Side-chain swaps in an antibody Fv against a transcriptional repressor

The target, a transcriptional repressor: MQRDTKQRQAIRKAFTDADRPLGPTEVLDLAGEHVDGLGQATVYRAIKAFVDEGWLVPVELPGEPARYELSDKGHHHHFRCRTCGSVFDLVGCVKGLEKLLPKGFKLEDHEILLYGLCDNCA

The starting Fv, numbered sequentially along its heavy (H:) and light (L:) chains: VH: EVQLVESGGGLVQPGGSLRLSCAASGFTLDYYRMSWVRQAPGKGLEWVASIRPLNGKSDYADSVKGRFTISADTSKNTAYLQMNSLRAEDTAVYYCARIEYNSGSFLLWGQGTLVTVSS VL: DIQMTQSPSSLSASVGDRVTITCRASQDIYSYLAWYQQKPGKAPKLLIYSADTLQSGVPSRFSGSGSGTDFTLTISSLQPEDFATYYCQQYYDLSKTFGQGTKVEIK

Predicted structure:
């Protein structure tokens, strides 16, 4: 049985506990509470390794640096808090998006990004 | 060799309890969501529950919610299904399966363990 | 609450036949669909994920197609080892619902 280093384990736990898209700075803050000597370079290397293995996927919002989240979440959407800048996963979807399309158009995919204030900032 | 081995199945009376185990080998269970999927005799597959071992977050099918509890012990590399208030319709082969990264599908399955709920 | 309906429930076919199995979702699941093969007494085996992506080690005679609500599994030339029950499964949401299965039998 192969296990990660203590620093990589702390980074994994940050992602699973938060269960939302995190940027590298957020990861450093959250994981650094549980392991000494965690630096930004180690966080970037770990995230790259976890993306390469398929455990994380990037989350790209218009005009923002990439964040990362767990890859096994199925269909979901995102909410961005305007005050703290945190990004959250939204479970569920709206019905009737195809009704926005002109006649003869076929909907193949969609992304929904909502903006507002999270529970801590409201 | 990567594998999952279920155990703990057997005969139990209605209203009884049973605990299933799913021992993982060849990989670290901590980093995968794990699921139980059951199959009644002669019937199709039914997803039962899933867990993320590192934080204990779990999801259940409506048919078992409130009666079954999925758990994991990362130090033993093992997932569990505690089944309480068992009913005849819970009679099935119970498989544990690993949710694959990115796809969310089930590539790795155990051999299954039979649970029979009968008077 | 996503229901998956397979058609047909069973079929009889000969070696060499082209076999088509369909799966319909009760709502749009885009391409969040997998196909499994199961033989008696065995665990299911993953054939296809993401509606059309062949799992490593699965013979190329298997193919998947479709998106949205309607999906198809095709076996281009049925082999003796392909007599089994086939299941579709959505993984669009957390409920991971399976279709009821399609039994492919020897004619």
């Amino acid at each position: 049985m192969q296990r990660d280093t203590k620093q990589r384990q702390a980074i994994r736990k940050a992602f699973t506990d938060a269960d939302r898209p995190l940027g590298p700075t957020e990861v450093l803050d959250l994981a650094g509470e549980h392991v000494d000597g965690l630096g930004q370079a180690t966080v970037y290397r770990a995230i790259k390794a976890f993306v390469d293995e398929g455990w994380l996927v990037p989350v790209e919002l218009p005009g923002e640096p990439a964040r990362y989240e767990l890859s096994d979440k199925g269909h979901h959407h995102h909410f961005r808090c305007r005050t703290c800048g945190s990004v959250f996963d939204l479970v569920g979807c709206v019905k009737g998006l195809e009704k926005l399309l002109p006649k003869g158009f076929k909907l193949e995919d969609h992304e929904i990004l909502l903006y507002g204030l999270c529970d801590n900032c409201a | 060799e990567v594998q999952l081995v279920e155990s703990g199945g057997g005969l139990v009376q209605p209203g009884g309890s049973l605990r299933l185990s799913c021992a993982a080998s060849g990989f670290t269970l901590d980093y995968y969501r794990m699921s139980w999927v059951r199959q009644a005799p002669g019937k199709g597959l039914e997803w039962v529950a899933s867990i993320r071992p590192l934080n204990g977050k779990s999801d259940y099918a409506d048919s078992v919610k409130g009666r079954f509890t999925i758990s994991a012990d990362t130090s033993k590399n093992t997932a569990y299904l505690q089944m309480n208030s068992l009913r005849a319709e819970d009679t099935a082969v119970y498989y544990c399966a690993r949710i694959e990264y990115n796809s969310g599908s089930f590539l790795l399955w155990g051999q299954g363990t039979l649970v029979t709920v009968s008077s | 609450d996503i229901q998956m309906t397979q058609s047909p429930s069973s079929l009889s076919a000969s070696v060499g036949d082209r076999v088509t199995i369909t799966c319909r979702a009760s709502q749009d699941i885009y391409s969040y669909l997998a196909w499994y093969q199961q033989k008696p007494g065995k665990a299911p085996k993953l054939l296809i994920y993401s509606a059309d992506t062949l799992q490593s080690g699965v013979p190329s005679r298997f193919s998947g197609s479709g998106s949205g609500t309607d999906f198809t599994l095709t076996i281009s030339s049925l082999q003796p080892e392909d007599f089994a029950t086939y299941y579709c499964q959505q993984y669009y949401d957390l409920s991971k619902t399976f279709g009821q299965g399609t039994k492919v039998e020897i004619k």

All structures and binding effects here are computed, and only experiments could confirm them.

1. The first mutant is H:Arg52Lys/H:Tyr101Trp/L:Tyr30Arg/L:Tyr92Leu. On the target, whose residues carry no prefix, H:Arg52 touches Thr16 and Leu70 and salt-bridges Asp72, H:Tyr101 covers Gly54 and Trp55, and both light-chain tyrosines meet His75, with L:Tyr30 also reaching His110. Predicted binding is greatly diminished. No reliable complex emerges, so the cause is unresolved, and the starting design remains the running best.

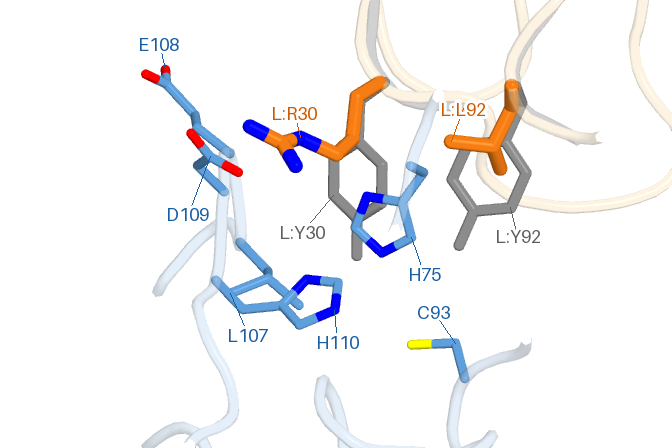
L:Tyr30Arg/L:Tyr92Leu overlaid on the earlier pose near His75 and His110, with old side chains gray, new ones orange and target residues blue. Throughout, dashed lines are the polar contacts of just the one model drawn; the text counts only contacts that most of the models share.

2. In H:Asn55Ser/H:Tyr101Phe/H:Asn102Lys/H:Ser103Thr, the outgoing H:Asn55 hydrogen-bonds to the Thr16 backbone, H:Tyr101 covers Gly54 and Trp55, H:Asn102 bonds through its backbone to Ser71, and H:Ser103 has no lasting contact. The computed effect on binding is favorable, making this the running best. H:Ser55 rests against Thr16, H:Phe101 keeps the ring's contacts, and H:Lys102 adds packing against Gly54 and Ser71 and a bond to the Ser71 backbone. That closer fit may help, although no swap is isolated.

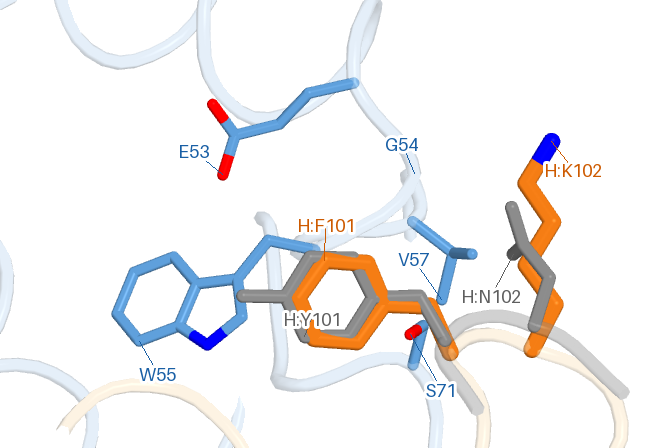
H:Tyr101Phe/H:Asn102Lys beside Gly54, Trp55 and Ser71.

3. H:Thr28Ile/H:Tyr31Asp/H:Ser55Asp/H:Phe101Tyr replaces residues that respectively graze Met1, engage Asp4, Arg12 and Trp55, touch Thr16, and cover Gly54 and Trp55. This mutant is predicted to bind far more loosely than the running best. It has no dependable pose. Since the starting design accommodates H:Tyr101, the new aspartates are likelier causes, one perhaps repelling Asp4.

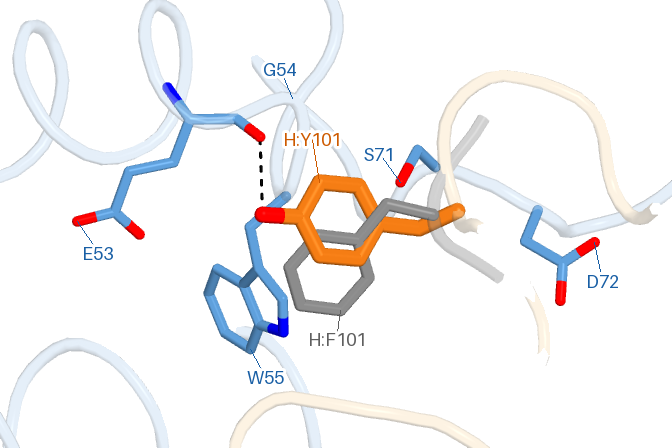
H:Phe101Tyr beside Gly54 and Trp55.

4. H:Phe27Asp/H:Thr28Trp/H:Arg52Asp/H:Ser55Pro alters two residues that brush Met1, the arginine at Leu70 and Asp72, and the serine at Thr16. If these swaps go ahead, the running best is expected to remain much the better binder. The mutant cannot be placed reliably, but an aspartate facing Asp72 would plausibly turn attraction into repulsion.

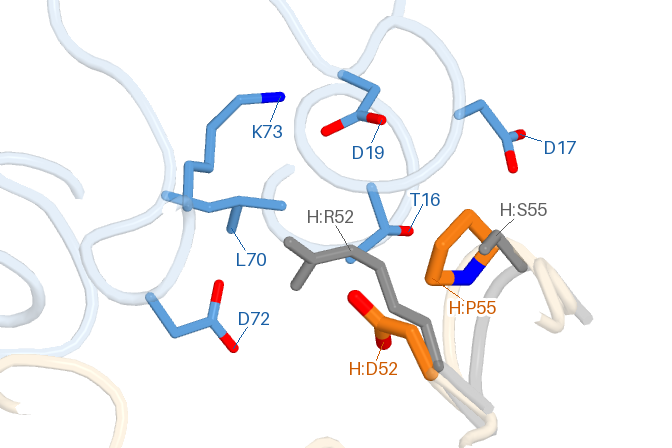
H:Arg52Asp/H:Ser55Pro overlaid on the earlier pose near Thr16, Leu70 and Asp72.

5. Next comes H:Asp30Thr/H:Arg52Ser/H:Phe101Asp/H:Lys102Thr. H:Asp30 has no stable partner here, H:Arg52 pairs with Asp72, and the other two together contact Gly54, Trp55 and Ser71. Modelled binding is sharply diminished. No clear pose results, possibly because a salt bridge and an aromatic packing surface disappear together.

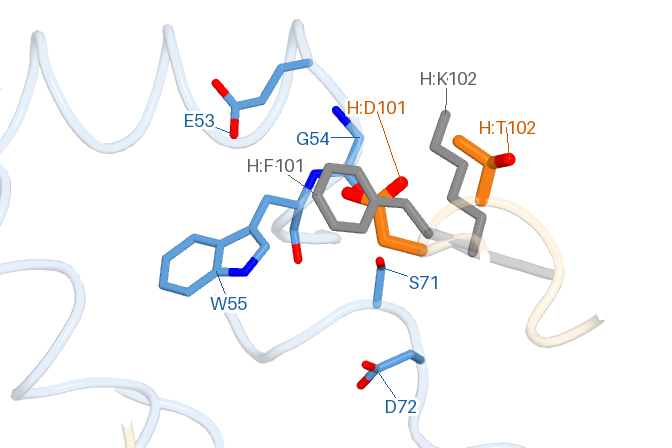
H:Phe101Asp/H:Lys102Thr overlaid on the earlier pose near Gly54, Trp55 and Ser71.

6. In H:Thr28Pro/L:Thr53Ser/L:Leu94Asp, the old H:Thr28 only grazes Met1, and neither light-chain residue steadily meets the target. The predicted effect on binding is favorable, and all three swaps join the running best. H:Pro28 packs against Met1, H:Asp30 gains a hydrogen bond to Gln9, and H:Arg52 regains Thr16, while H:Lys102 leaves Gly54. Proline may steady the first heavy-chain loop; contacts suggest no role for the light-chain swaps.

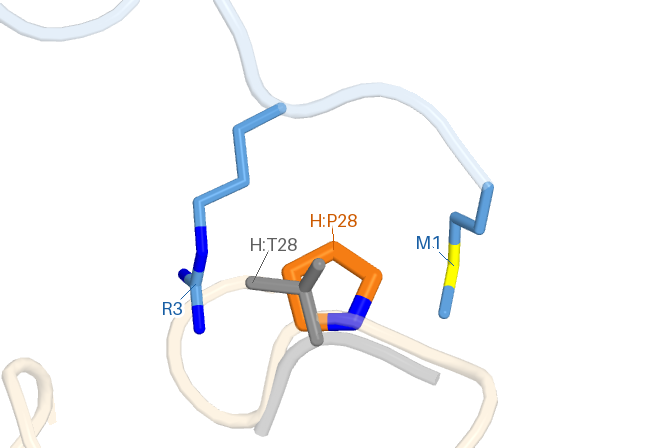
H:Thr28Pro beside Met1 and Arg3.

7. H:Pro28Asp/H:Lys102Gln/L:Tyr32Arg/L:Tyr91Thr changes the proline on Met1, the lysine bonded to Ser71, a ring lying on Gly74 and His75, and another skimming Gly74. The mutant is predicted to bind more loosely. H:Gln102 keeps a backbone bond to Ser71 and reaches Val57, but H:Asp28 loses Met1, H:Tyr31 loses Asp4, and both light-chain positions lose Gly74. These losses may outweigh a new salt bridge from H:Asp30 to Arg12.

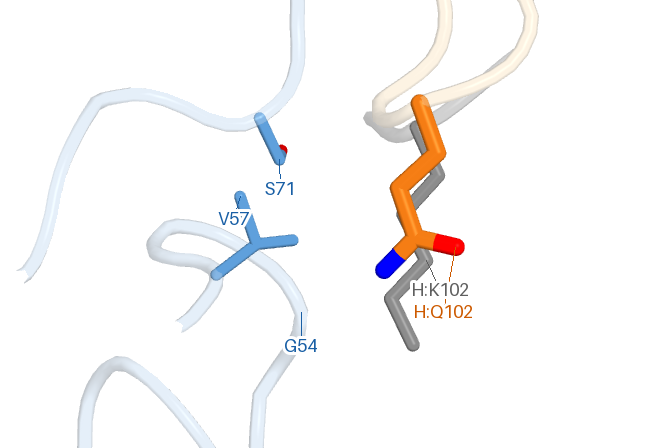
H:Lys102Gln beside Gly54, Val57 and Ser71.

8. H:Phe27Thr/H:Arg52Leu/H:Ser55Tyr/H:Phe101His affects a faint Met1 contact, the Asp72 salt bridge, and packing on Thr16, Leu70, Gly54 and Trp55. If these swaps are made, the running best stays far ahead in predicted binding. The complex is too uncertain to interpret, though leucine's inability to pair with Asp72 may contribute.

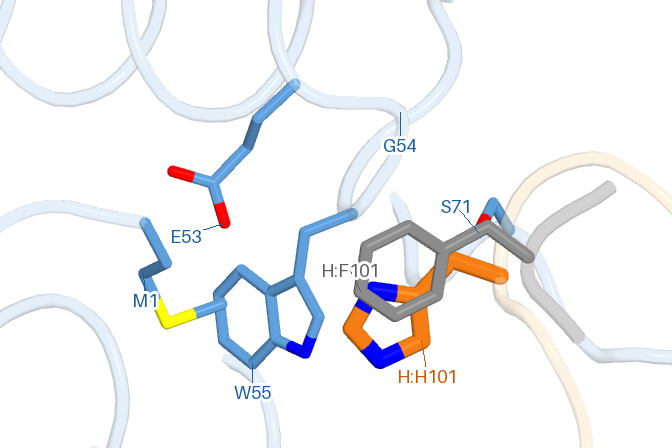
H:Phe101His beside Glu53, Gly54 and Trp55.

9. In H:Lys102Asn/L:Tyr91Thr/L:Tyr92Leu, the original H:Lys102 bonds to Ser71, L:Tyr91 brushes Gly74, and L:Tyr92 holds His75 through packing and a backbone hydrogen bond. Computed binding is greatly diminished, with no trustworthy pose. H:Asn102 and L:Thr91 each occur in earlier well-defined complexes, so suspicion falls on L:Leu92, shared with mutant 1. Leucine may substitute poorly for a flat ring against histidine.

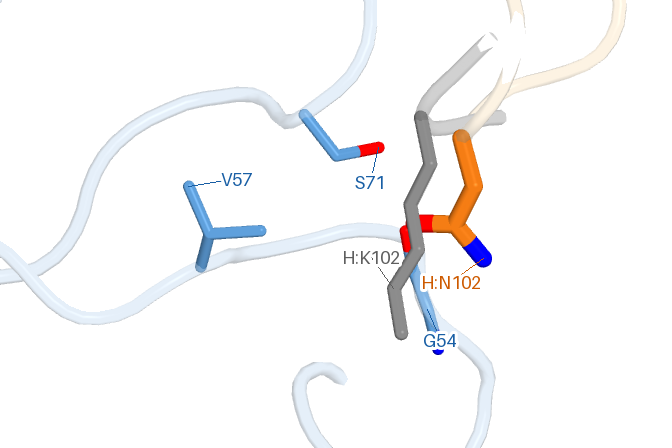
H:Lys102Asn overlaid on the earlier pose near Gly54, Val57 and Ser71.

10. H:Tyr31Ala/L:Tyr32Arg/L:Tyr91Thr removes three rings: the first contacts Asp4 and Arg12, the second Gly74 and His75, and the third just reaches Gly74. The predicted effect on binding is unfavorable. H:Ala31 retains only the backbone bond to Trp55, L:Arg32 touches only His75, L:Thr91 has no stable partner, and H:Pro28 loses Met1. As in mutant 7, thinner packing around Gly74 is a plausible cost.

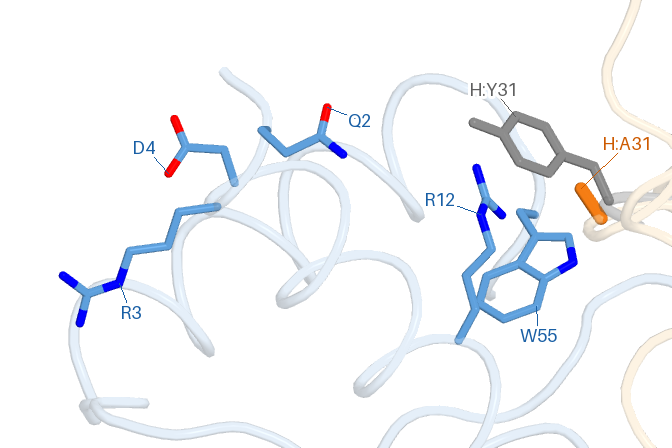
H:Tyr31Ala beside Asp4, Arg12 and Trp55.

11. H:Phe27Ala/H:Ser55Leu/H:Phe101Ile/L:Tyr32Leu replaces a marginal neighbor of Met1, the serine on Thr16, the ring on Gly54 and Trp55, and the ring on Gly74 and His75. This Fv is expected to bind much more loosely. No convincing complex forms in the model; branched side chains may fit poorly where rings lie against glycines.

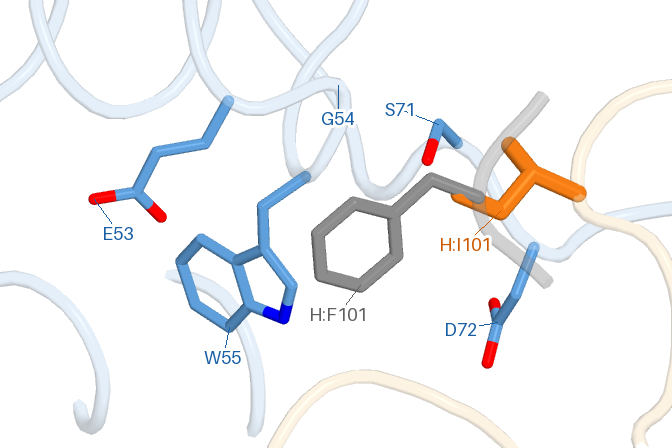
H:Phe101Ile beside Gly54 and Trp55.

12. Consider H:Pro28Phe/H:Tyr31Ala/H:Gly104Leu/L:Tyr91Thr. Beforehand, H:Pro28 touches Met1, H:Tyr31 engages Asp4, Arg12 and Trp55, H:Gly104 has no lasting contact, and L:Tyr91 grazes Gly74. With these swaps, the mutant is predicted to outperform the running best, and it takes that place. H:Phe28 spans Met1, Gln2 and Arg3, H:Ala31 sits against Trp55, and H:Leu104 packs against Asp72 and Lys73. H:Lys57 gains bonds to the Thr16 and Asp17 backbone, although H:Arg52 loses its packing. Because H:Ala31 and L:Thr91 also occur in mutant 10, the gain probably owes more to the larger nonpolar side chains at H:28 and H:104.

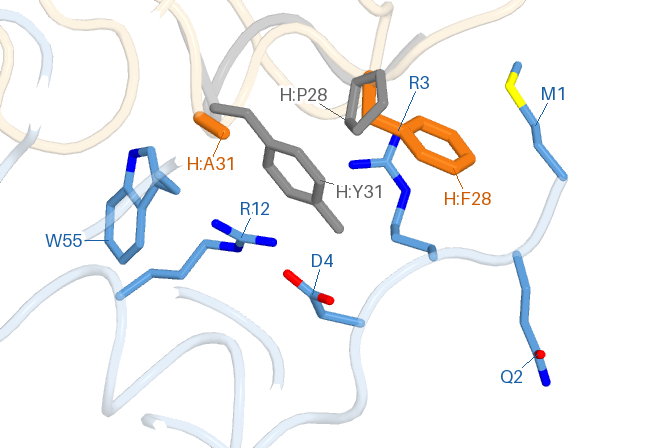
H:Pro28Phe/H:Tyr31Ala beside Met1, Gln2, Arg3 and Trp55.

13. H:Arg33Tyr/H:Arg52Leu/H:Ser55His/H:Phe101Val exchanges both arginines that hold Asp72, along with the residues on Thr16 and on Gly54 and Trp55. Predicted binding is severely diminished. Without a credible pose the cause is uncertain, but withdrawing two positive charges from Asp72 is likely costly.

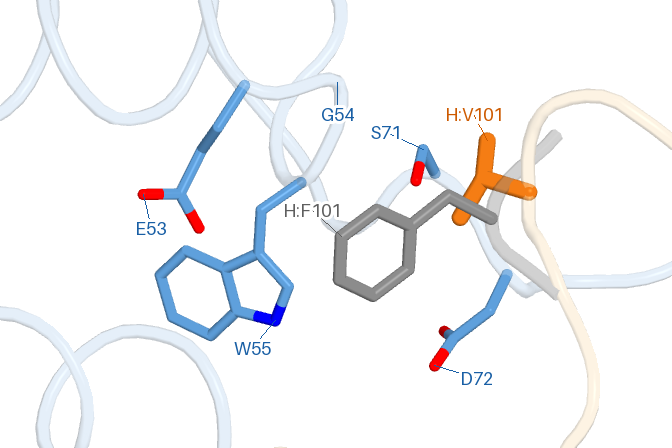
H:Phe101Val overlaid on the earlier pose near Gly54 and Trp55.

14. In H:Phe28Tyr/H:Asp30Gly/H:Lys57Gln/H:Leu104His, the outgoing phenylalanine covers Met1 to Arg3, the aspartate pairs with Arg3 and Gln9, the lysine with Thr16, Asp17 and Asp19, and the leucine touches Asp72 and Lys73. The computed effect on binding is strongly unfavorable. H:Tyr28 shifts to Arg12, H:Gly30 loses contact, and H:Gln57 scarcely reaches Asp19. H:His104 keeps the packing and adds bonds to the Ser71 and Lys73 backbone, and H:Arg33 now salt-bridges Asp72, but these gains apparently cannot offset the lost salt bridges to Arg3 and Asp19.

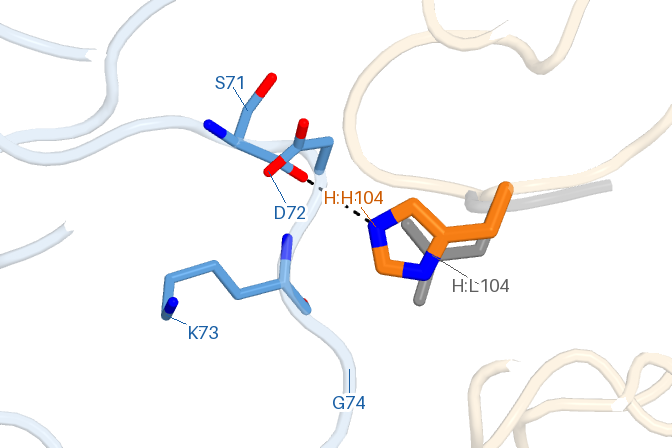
H:Leu104His beside Ser71, Asp72 and Lys73.

15. H:Phe28Asp/H:Lys102Ile/H:Leu104Asp/L:Tyr32Arg alters contacts with, respectively, Met1 to Arg3; Gly54, Val57 and Ser71; Asp72 and Lys73; and Gly74 and His75. The mutant is predicted to bind far more loosely. Its pose is undetermined, but charged groups replace three packing side chains, and H:Asp104 may repel Asp72.

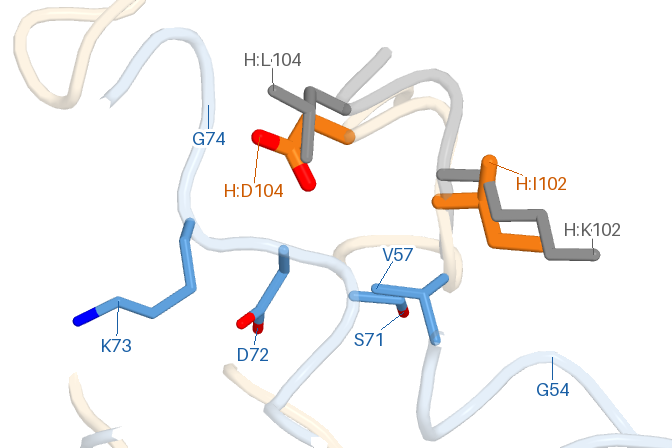
H:Lys102Ile/H:Leu104Asp beside Val57, Ser71, Asp72 and Lys73.

The best design overall is mutant 12, which builds on mutants 2 and 6 and is predicted to bind far better than the start: VH: EVQLVESGGGLVQPGGSLRLSCAASGFFLDAYRMSWVRQAPGKGLEWVASIRPLSGKSDYADSVKGRFTISADTSKNTAYLQMNSLRAEDTAVYYCARIEFKTLSFLLWGQGTLVTVSS VL: DIQMTQSPSSLSASVGDRVTITCRASQDIYSYLAWYQQKPGKAPKLLIYSADSLQSGVPSRFSGSGSGTDFTLTISSLQPEDFATYYCQQTYDDSKTFGQGTKVEIK

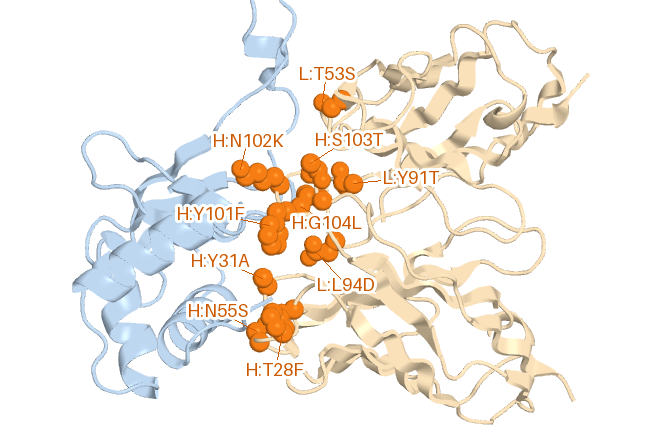
The final complex, with the target pale blue, the binder pale orange and side chains that differ from the start as orange spheres.

For this target, the predictions favor complementary polar contacts: H:Arg33 and H:Arg52 at Asp72, H:Lys57 at Asp19, and H:Asp30 at Arg3 and Gln9. They favor nonpolar packing from H:Phe28 on Met1 to Arg3, H:Phe101 on Gly54 and Trp55, and H:Leu104 on Asp72 and Lys73, with tyrosines at L:30, L:32 and L:92 around His75. Small residues suffice at H:31 and H:55, while the backbones of H:31, H:102 and L:92 bond to Trp55, Ser71 and His75.

The predictions disfavor giving up the salt bridges, placing aspartate at H:28 or near the target's acidic residues, and removing the rings at H:101, L:32 or L:92. Because every mutant combines several swaps, each single-position preference remains an inference.